Student: The target is dual specificity protein phosphatase 1 from Arabidopsis thaliana.

Target sequence: MSSRDRGSPSSSSSSSSLPGIEKYNEKVKNQIQALVRVIKVARTYRDDNVPSLIEQGLYLGSVAAASNKNVLKSYNVTHILTVASSLRPAHPDDFVYKVVRVVDKEDTNLEMYFDECVDFIDEAKRQGGSVLVHCFVGKSRSVTIVVAYLMKKHGMTLAQALQHVKSKRPVASPNAGFIRQLQDLEKSMQVSDQFFSF

Starting minibinder: SKRKKIEIKIANLKQLILGLKFHLADLKEQIEELKDDYERVKNDDDDDMSEEYKKRRMYSIKQTIKEKKIEFKAAKLYKKVVEKILKKLEKLLQ

Modelled complex:
């Protein structure tokens, strides 16, 4: 091996060779990114606080929509389905709640809750009320439940149900894991049809 | 009118503050869930899981907790700033 003087740190980085400066810059970058995410969330509350009408008796929205008691009352919302890990009922004396505590991750099993969520929506409509289905942002978890409802109750394909929801709420975008679970639901419905079609 | 414009700004700031309050609560719960996940991986007795794989998972979980704590501090600070602005605007209407 050549001497230490020839090979070691000689050529690496001249102006940014101090490890403390690089760690400081990464810390500042991380802080700026965190603030950007926080501002985006806060603006959702300012700008996305009215639920989207999906069909008669069924609404979809963010936690901001779920907090907006007067609008919900004016829409005859009587039931709230919360699909989020950390949210508590904002108005427990005013609405009937069901809380499904799940995170918005691709490996989250949301399909195990489809039937009970569909039943909750159906019961509210039978009682003459309406349901708000929501998560924190209203883009993924709650959308997945509403799409599953449309598929199971109206016989829509995944493509039809998701297109319908997006037409009413353009920000709808379930994560890839939830899309796979909805594809599995669609396949299970098609297998039943094929079995009886013979 | 000037009064009506100030009232609209006040309503908007109240919605921002409410959103930040909920975001802080959500981050706190996410951090606690991640701490629980860390302990589960640390204490996993599955002989098929390599120690190197466990160390990488534990490191990834710790990095995510660190990011969430930074976001929590940013949200808390931003909420304080918005609250100060709200108080100033409310005084203008009195």
């Amino acid at each position: 091996m050549s001497s230490r003087d020839r090979g070691s740190p000689s050529s690496s980085s001249s102006s940014s060779s101090l490890p403390g400066i690089e760690k400081y810059n990464e810390k500042v970058k991380n802080q700026i990114q965190a603030l950007v995410r926080v501002i985006k969330v806060a603006r959702t509350y300012r700008d996305d606080n009215v639920p989207s009408l999906i069909e008669q008796g069924l609404y979809l929205g963010s936690v901001a929509a779920a907090s907006n008691k007067n609008v919900l009352k004016s829409y005859n919302v009587t039931h709230i389905l919360t699909v989020a890990s950390s949210l508590r009922p904002a108005h427990p004396d005013d609405f009937v709640y069901k809380v499904v505590r799940v995170v918005d991750k691709e490996d989250t099993n949301l399909e195990m809750y489809f039937d009970e969520c569909v039943d909750f929506i159906d019961e509210a409509k039978r009682q003459g009320g309406s349901v708000l289905v929501h998560c924190f942002v209203g883009k993924s978890r709650s959308v997945t439940i509403v799409v599953a409802y449309l598929m199971k109750k109206h016989g829509m394909t995944l493509a039809q149900a998701l297109q319908h929801v997006k037409s009413k709420r353009p920000v709808a975008s379930p994560n890839a894991g939830f899309i796979r679970q909805l594809q599995d639901l669609e396949k299970s419905m098609q297998v039943s049809d094929q079995f009886f079609s013979f | 009118s000037k009064r009506k414009k100030i009232e609209i700004k006040i309503a908007n700031l109240k919605q921002l503050i409410l959103g930040l309050k909920f975001h802080l609560a959500d981050l706190k719960e996410q951090i606690e869930e991640l701490k629980d996940d860390y302990e589960r991986v640390k204490n996993d007795d599955d002989d098929d899981m390599s120690e190197e794989y466990k160390k990488r998972r534990m490191y990834s979980i710790k990095q995510t907790i660190k990011e969430k704590k930074i976001e929590f501090k940013a949200a808390k600070l931003y909420k304080k700033v918005v609250e100060k602005i709200l108080k100033k605007l409310e005084k203008l209407l009195q």

Tutor: All structures and outcomes here come from comparing computed models of the complex, not from measurement.

Student: What does L16F+E29D, in the binder's first helix, do?

Tutor: Predicted affinity stays about level. F16 keeps leucine's contacts with target A42 and R46 and adds R43, while D29 gains a backbone hydrogen bond to target R88. Together they bring no net benefit, so the starting design remains the incumbent.

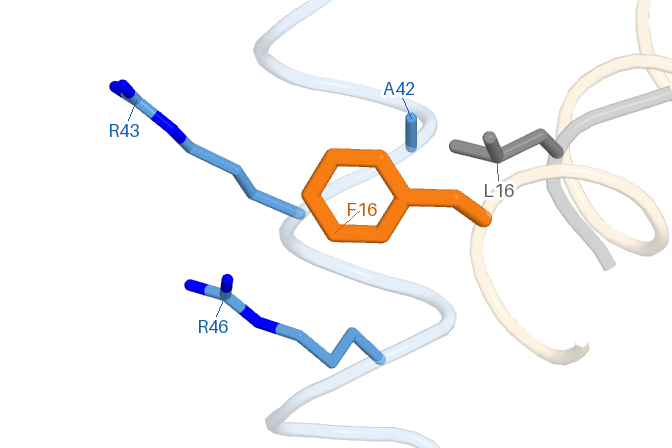
L16F beside target A42, R43 and R46, with the old side chain gray, the new one orange and target residues blue. Here and below, any dashes link polar atoms that lie close in one sampled model; the text counts only contacts that most of the models share.

Student: And F22W, on the same helix?

Tutor: It is expected to make little difference and is set aside. The larger ring still lies against target Y45 and also reaches F136.

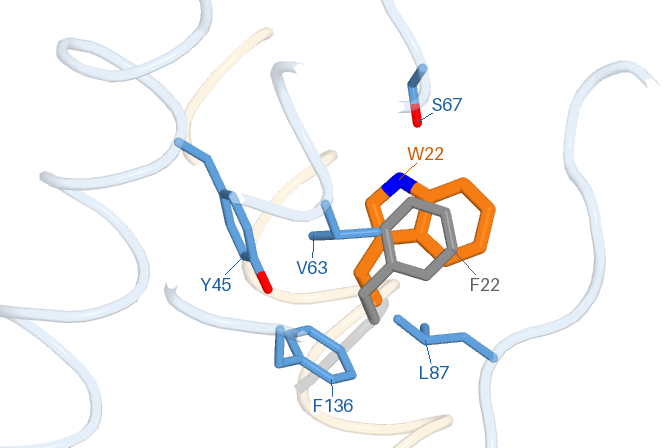
F22W with target Y45, V63, S67 and F136.

Student: What about H23I, next door?

Tutor: Expected affinity hardly moves, so histidine stays. Isoleucine touches target A42 as well as V41, and binder D26 and E29 form salt bridges with target R88. Binder Y78 loses target V38, however, which may offset those gains.

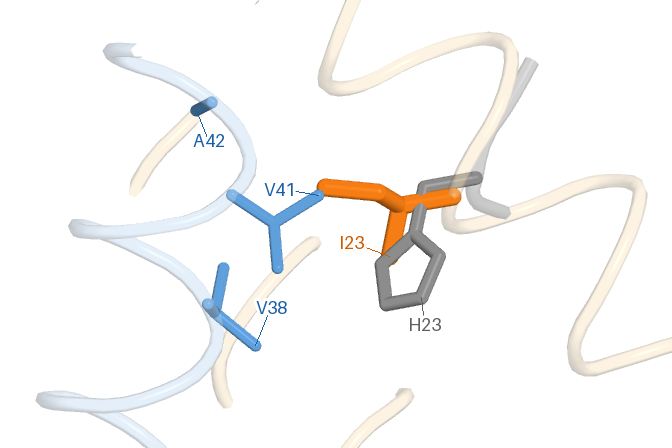
H23I near target V38, V41 and A42, with the earlier binder superimposed on the mutant's pose.

Student: How does G19S, also in the first helix, fare?

Tutor: It is expected to enhance affinity and becomes the incumbent. Glycine only grazes target V41 and Y45, whereas serine rests against A42 and hydrogen-bonds to its backbone. The binder shifts, bringing its F22 onto target V63 and A64 and its H23 onto V38, while giving up some contacts through its N12, L16 and Y78. The small hydroxyl group may anchor a better fit.

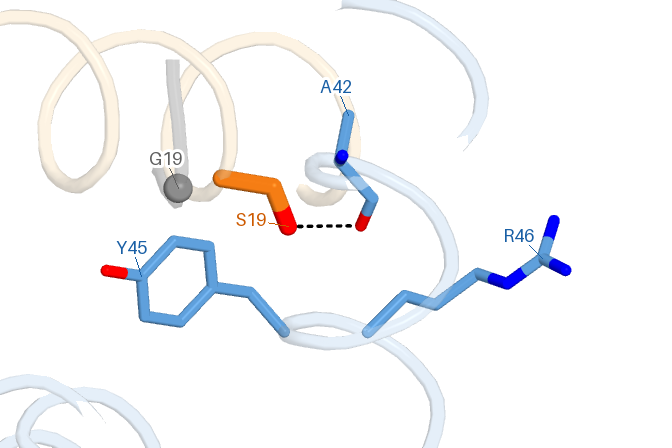
G19S beside target A42, Y45 and R46.

Student: What happens with Y78D, in the second helix?

Tutor: That swap is expected to hurt badly. Tyrosine covers target L35 and I39, and with aspartate the binder cannot be placed reliably. A short, charged side chain is probably a poor partner for that hydrophobic patch.

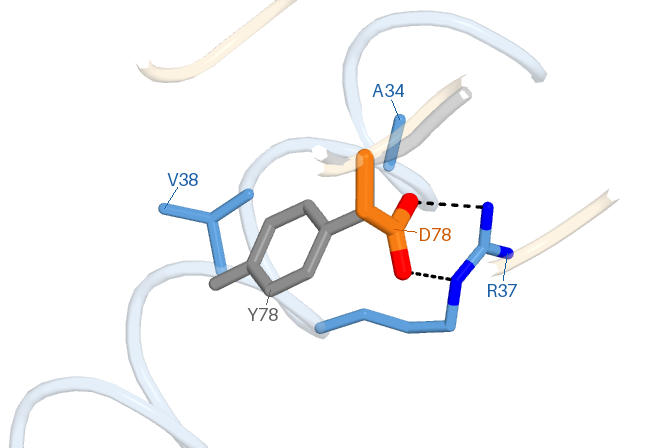
Y78D near target A34, R37 and V38, with the earlier binder superimposed on the mutant's pose.

Student: Back on the first helix, F22I+H23F?

Tutor: The pair is expected to reduce affinity. I22 keeps target Y45, V63 and A64 but trades S67 for V137; F23 adds Y45 to histidine's V38 and V41. Elsewhere, binder D26 leaves target F136, and binder E29 loses its hydrogen bonds to target S85. Those losses may outweigh the new contacts, though neither swap can be blamed alone.

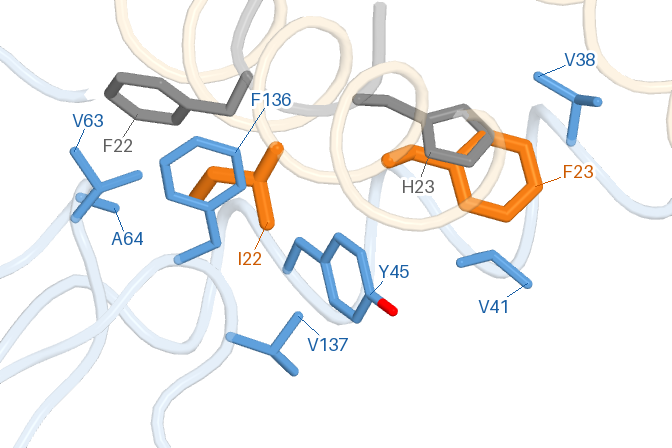
F22I+H23F among target V38, V41, Y45, V63, A64 and V137.

Student: What of I70F, in the second helix?

Tutor: It probably hurts, though the prediction is uncertain. Isoleucine only brushes target N30 and A34, while phenylalanine sits against both and Q31. Binder A74 loses target A34, so the ring may prop the helix away.

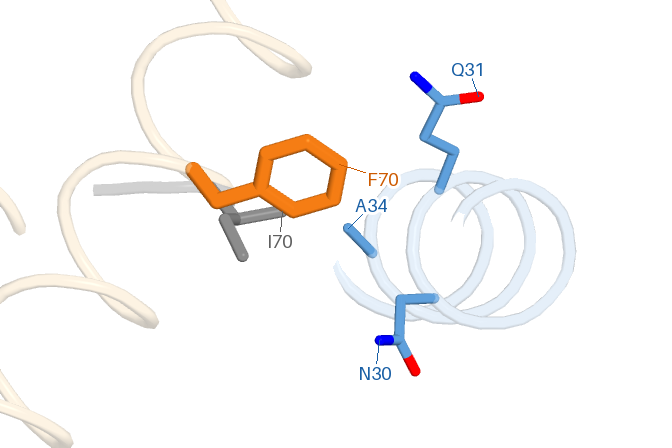
I70F next to target N30, Q31 and A34.

Student: And A75M, further along?

Tutor: Reduced affinity is expected. Alanine sits against target V38, but methionine meets Y45 and F136 in a different binding arrangement. The original fit may lack room for a long side chain.

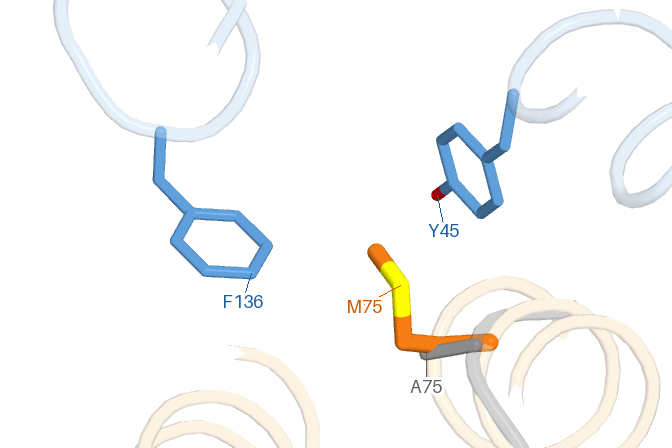
A75M with target Y45 and F136, the earlier binder superimposed on the mutant's pose.

Student: What does L20F do in the first helix?

Tutor: It is expected to help, and joins G19S in the incumbent. Leucine touches target A42, whereas phenylalanine settles on V38, plausibly covering that hydrophobic side chain well. Binder E29 also gains target V103 while losing F136, and binder E71 moves from target V38 to R37.

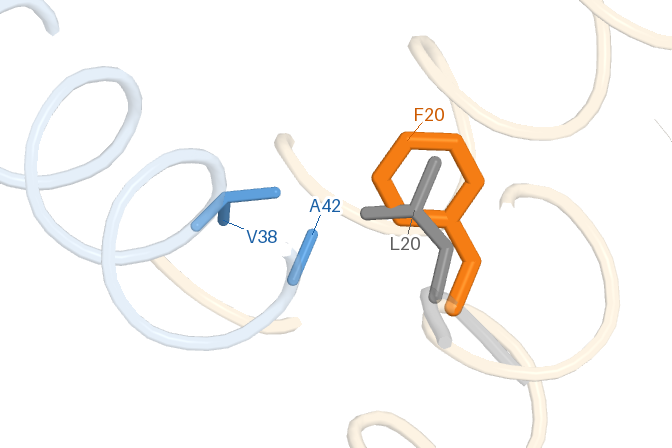
L20F beside target V38 and A42.

Student: How about F22Y+D26S, on that helix too?

Tutor: This mutant is expected to reduce affinity sharply. Y22 retains target Y45, V63, A64 and S67 and adds a hydrogen bond to S67, while S26 touches F136 as aspartate does. The contacts don't explain the drop, and the two swaps' effects cannot be separated.

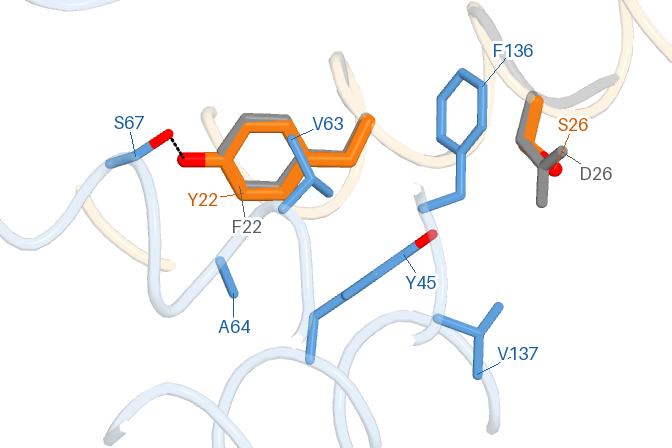
F22Y+D26S with target Y45, V63, A64, S67 and F136.

Student: And A74M, in the second helix?

Tutor: A large loss of affinity is expected. Alanine nestles against target A34 and L35, and methionine leaves no trustworthy model of the complex. The helices likely approach too closely here to admit it.

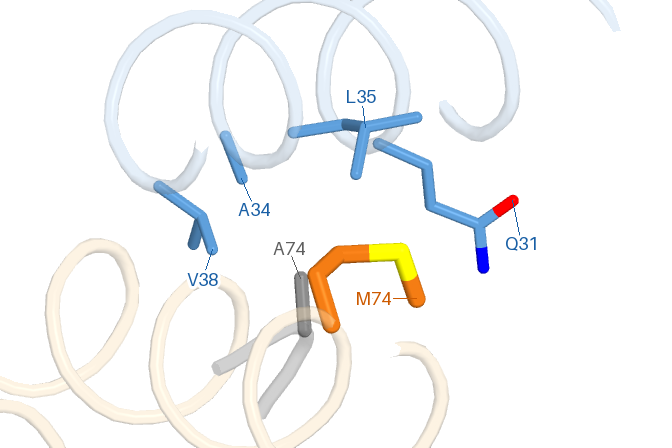
A74M among target Q31, A34, L35 and V38.

Student: What comes of F22W+E33A, in the first helix?

Tutor: Together they are expected to enhance affinity, and both enter the incumbent. W22 keeps phenylalanine's contacts with target Y45, V63, A64 and S67. A33 lets go of target V103 but still touches K105, and binder E29 gains hydrogen bonds to target S86. Trimming position 33 may let E29 settle against that loop, or the broader ring may fill its site better. F22W alone is neutral in the starting design, but that background differs, so the credit stays with the pair.

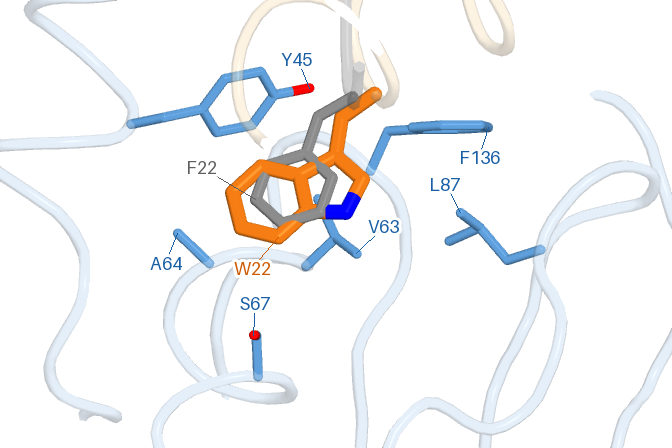
F22W with target Y45, V63, A64, S67 and F136.

Student: What about nearby H23W+D26V?

Tutor: They are expected to hurt severely. In the incumbent, H23 lies on target V38 and V41, and D26 on F136; the mutant has no dependable placement. Tryptophan may be too bulky, or aspartate may matter, since both mutants replacing D26 fare very poorly. Neither isolates it.

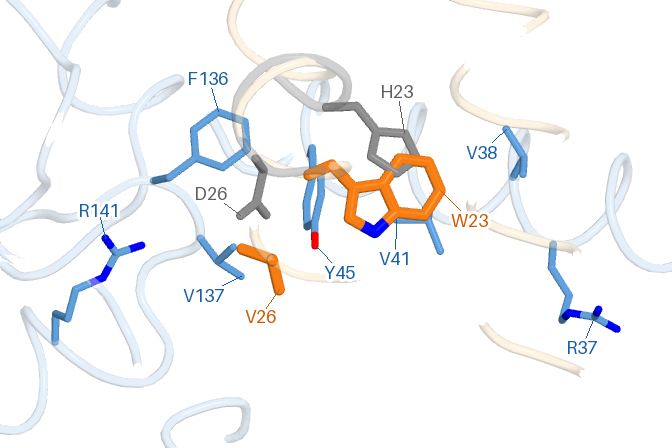
H23W+D26V near target V38, V41, Y45, F136 and R141.

Student: And R40E, further along the first helix?

Tutor: No real change in affinity is expected, so arginine stays. It forms a salt bridge with target D107 but sits near the positive K105. Glutamate instead faces the negative D107, apparently exchanging one repulsion for another, while binder E67 gains a salt bridge with target R6.

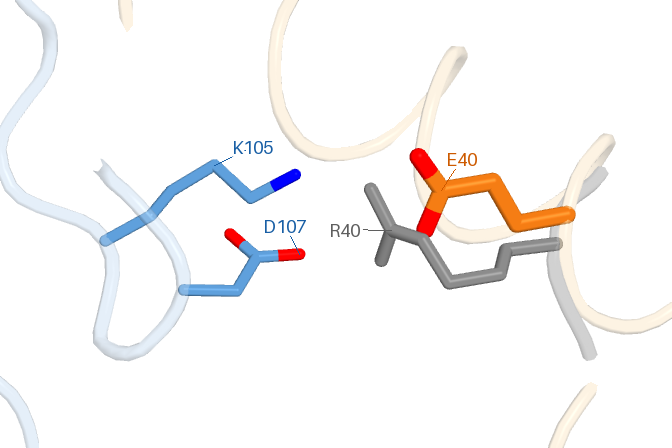
R40E beside target K105 and D107.

Student: Which design comes out best overall?

Tutor: The one carrying G19S+L20F+F22W+E33A. Its interface is confidently modelled, and its predicted affinity is far better than the starting design's.

Final sequence: SKRKKIEIKIANLKQLILSFKWHLADLKEQIEALKDDYERVKNDDDDDMSEEYKKRRMYSIKQTIKEKKIEFKAAKLYKKVVEKILKKLEKLLQ

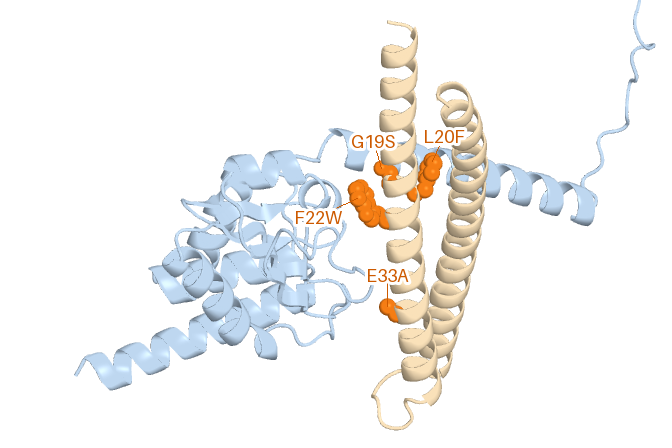
The final complex, with the target pale blue, the binder pale orange and side chains that differ from the start as orange spheres.

Student: What does this target want from a binder?

Tutor: On the first helix, the predictions favor a small serine at 19 against target A42 and Y45, phenylalanine at 20 on V38, and tryptophan or phenylalanine at 22 across Y45, V63, A64 and S67. They favor keeping binder H23 and D26, and alanine at 33 alongside W22. Binder E29 supplies polar contacts, hydrogen-bonding to target S85 and S86 and pairing with R141.

On the second helix, they favor alanines at 74 and 75 against target A34, L35 and V38, with tyrosine at 78 covering L35, V38 and I39. They argue against long side chains at 74 and 75, aspartate at 78, probably a ring at 70, and the pairs F22I+H23F, F22Y+D26S and H23W+D26V. Fit appears to matter more than simply adding contacts.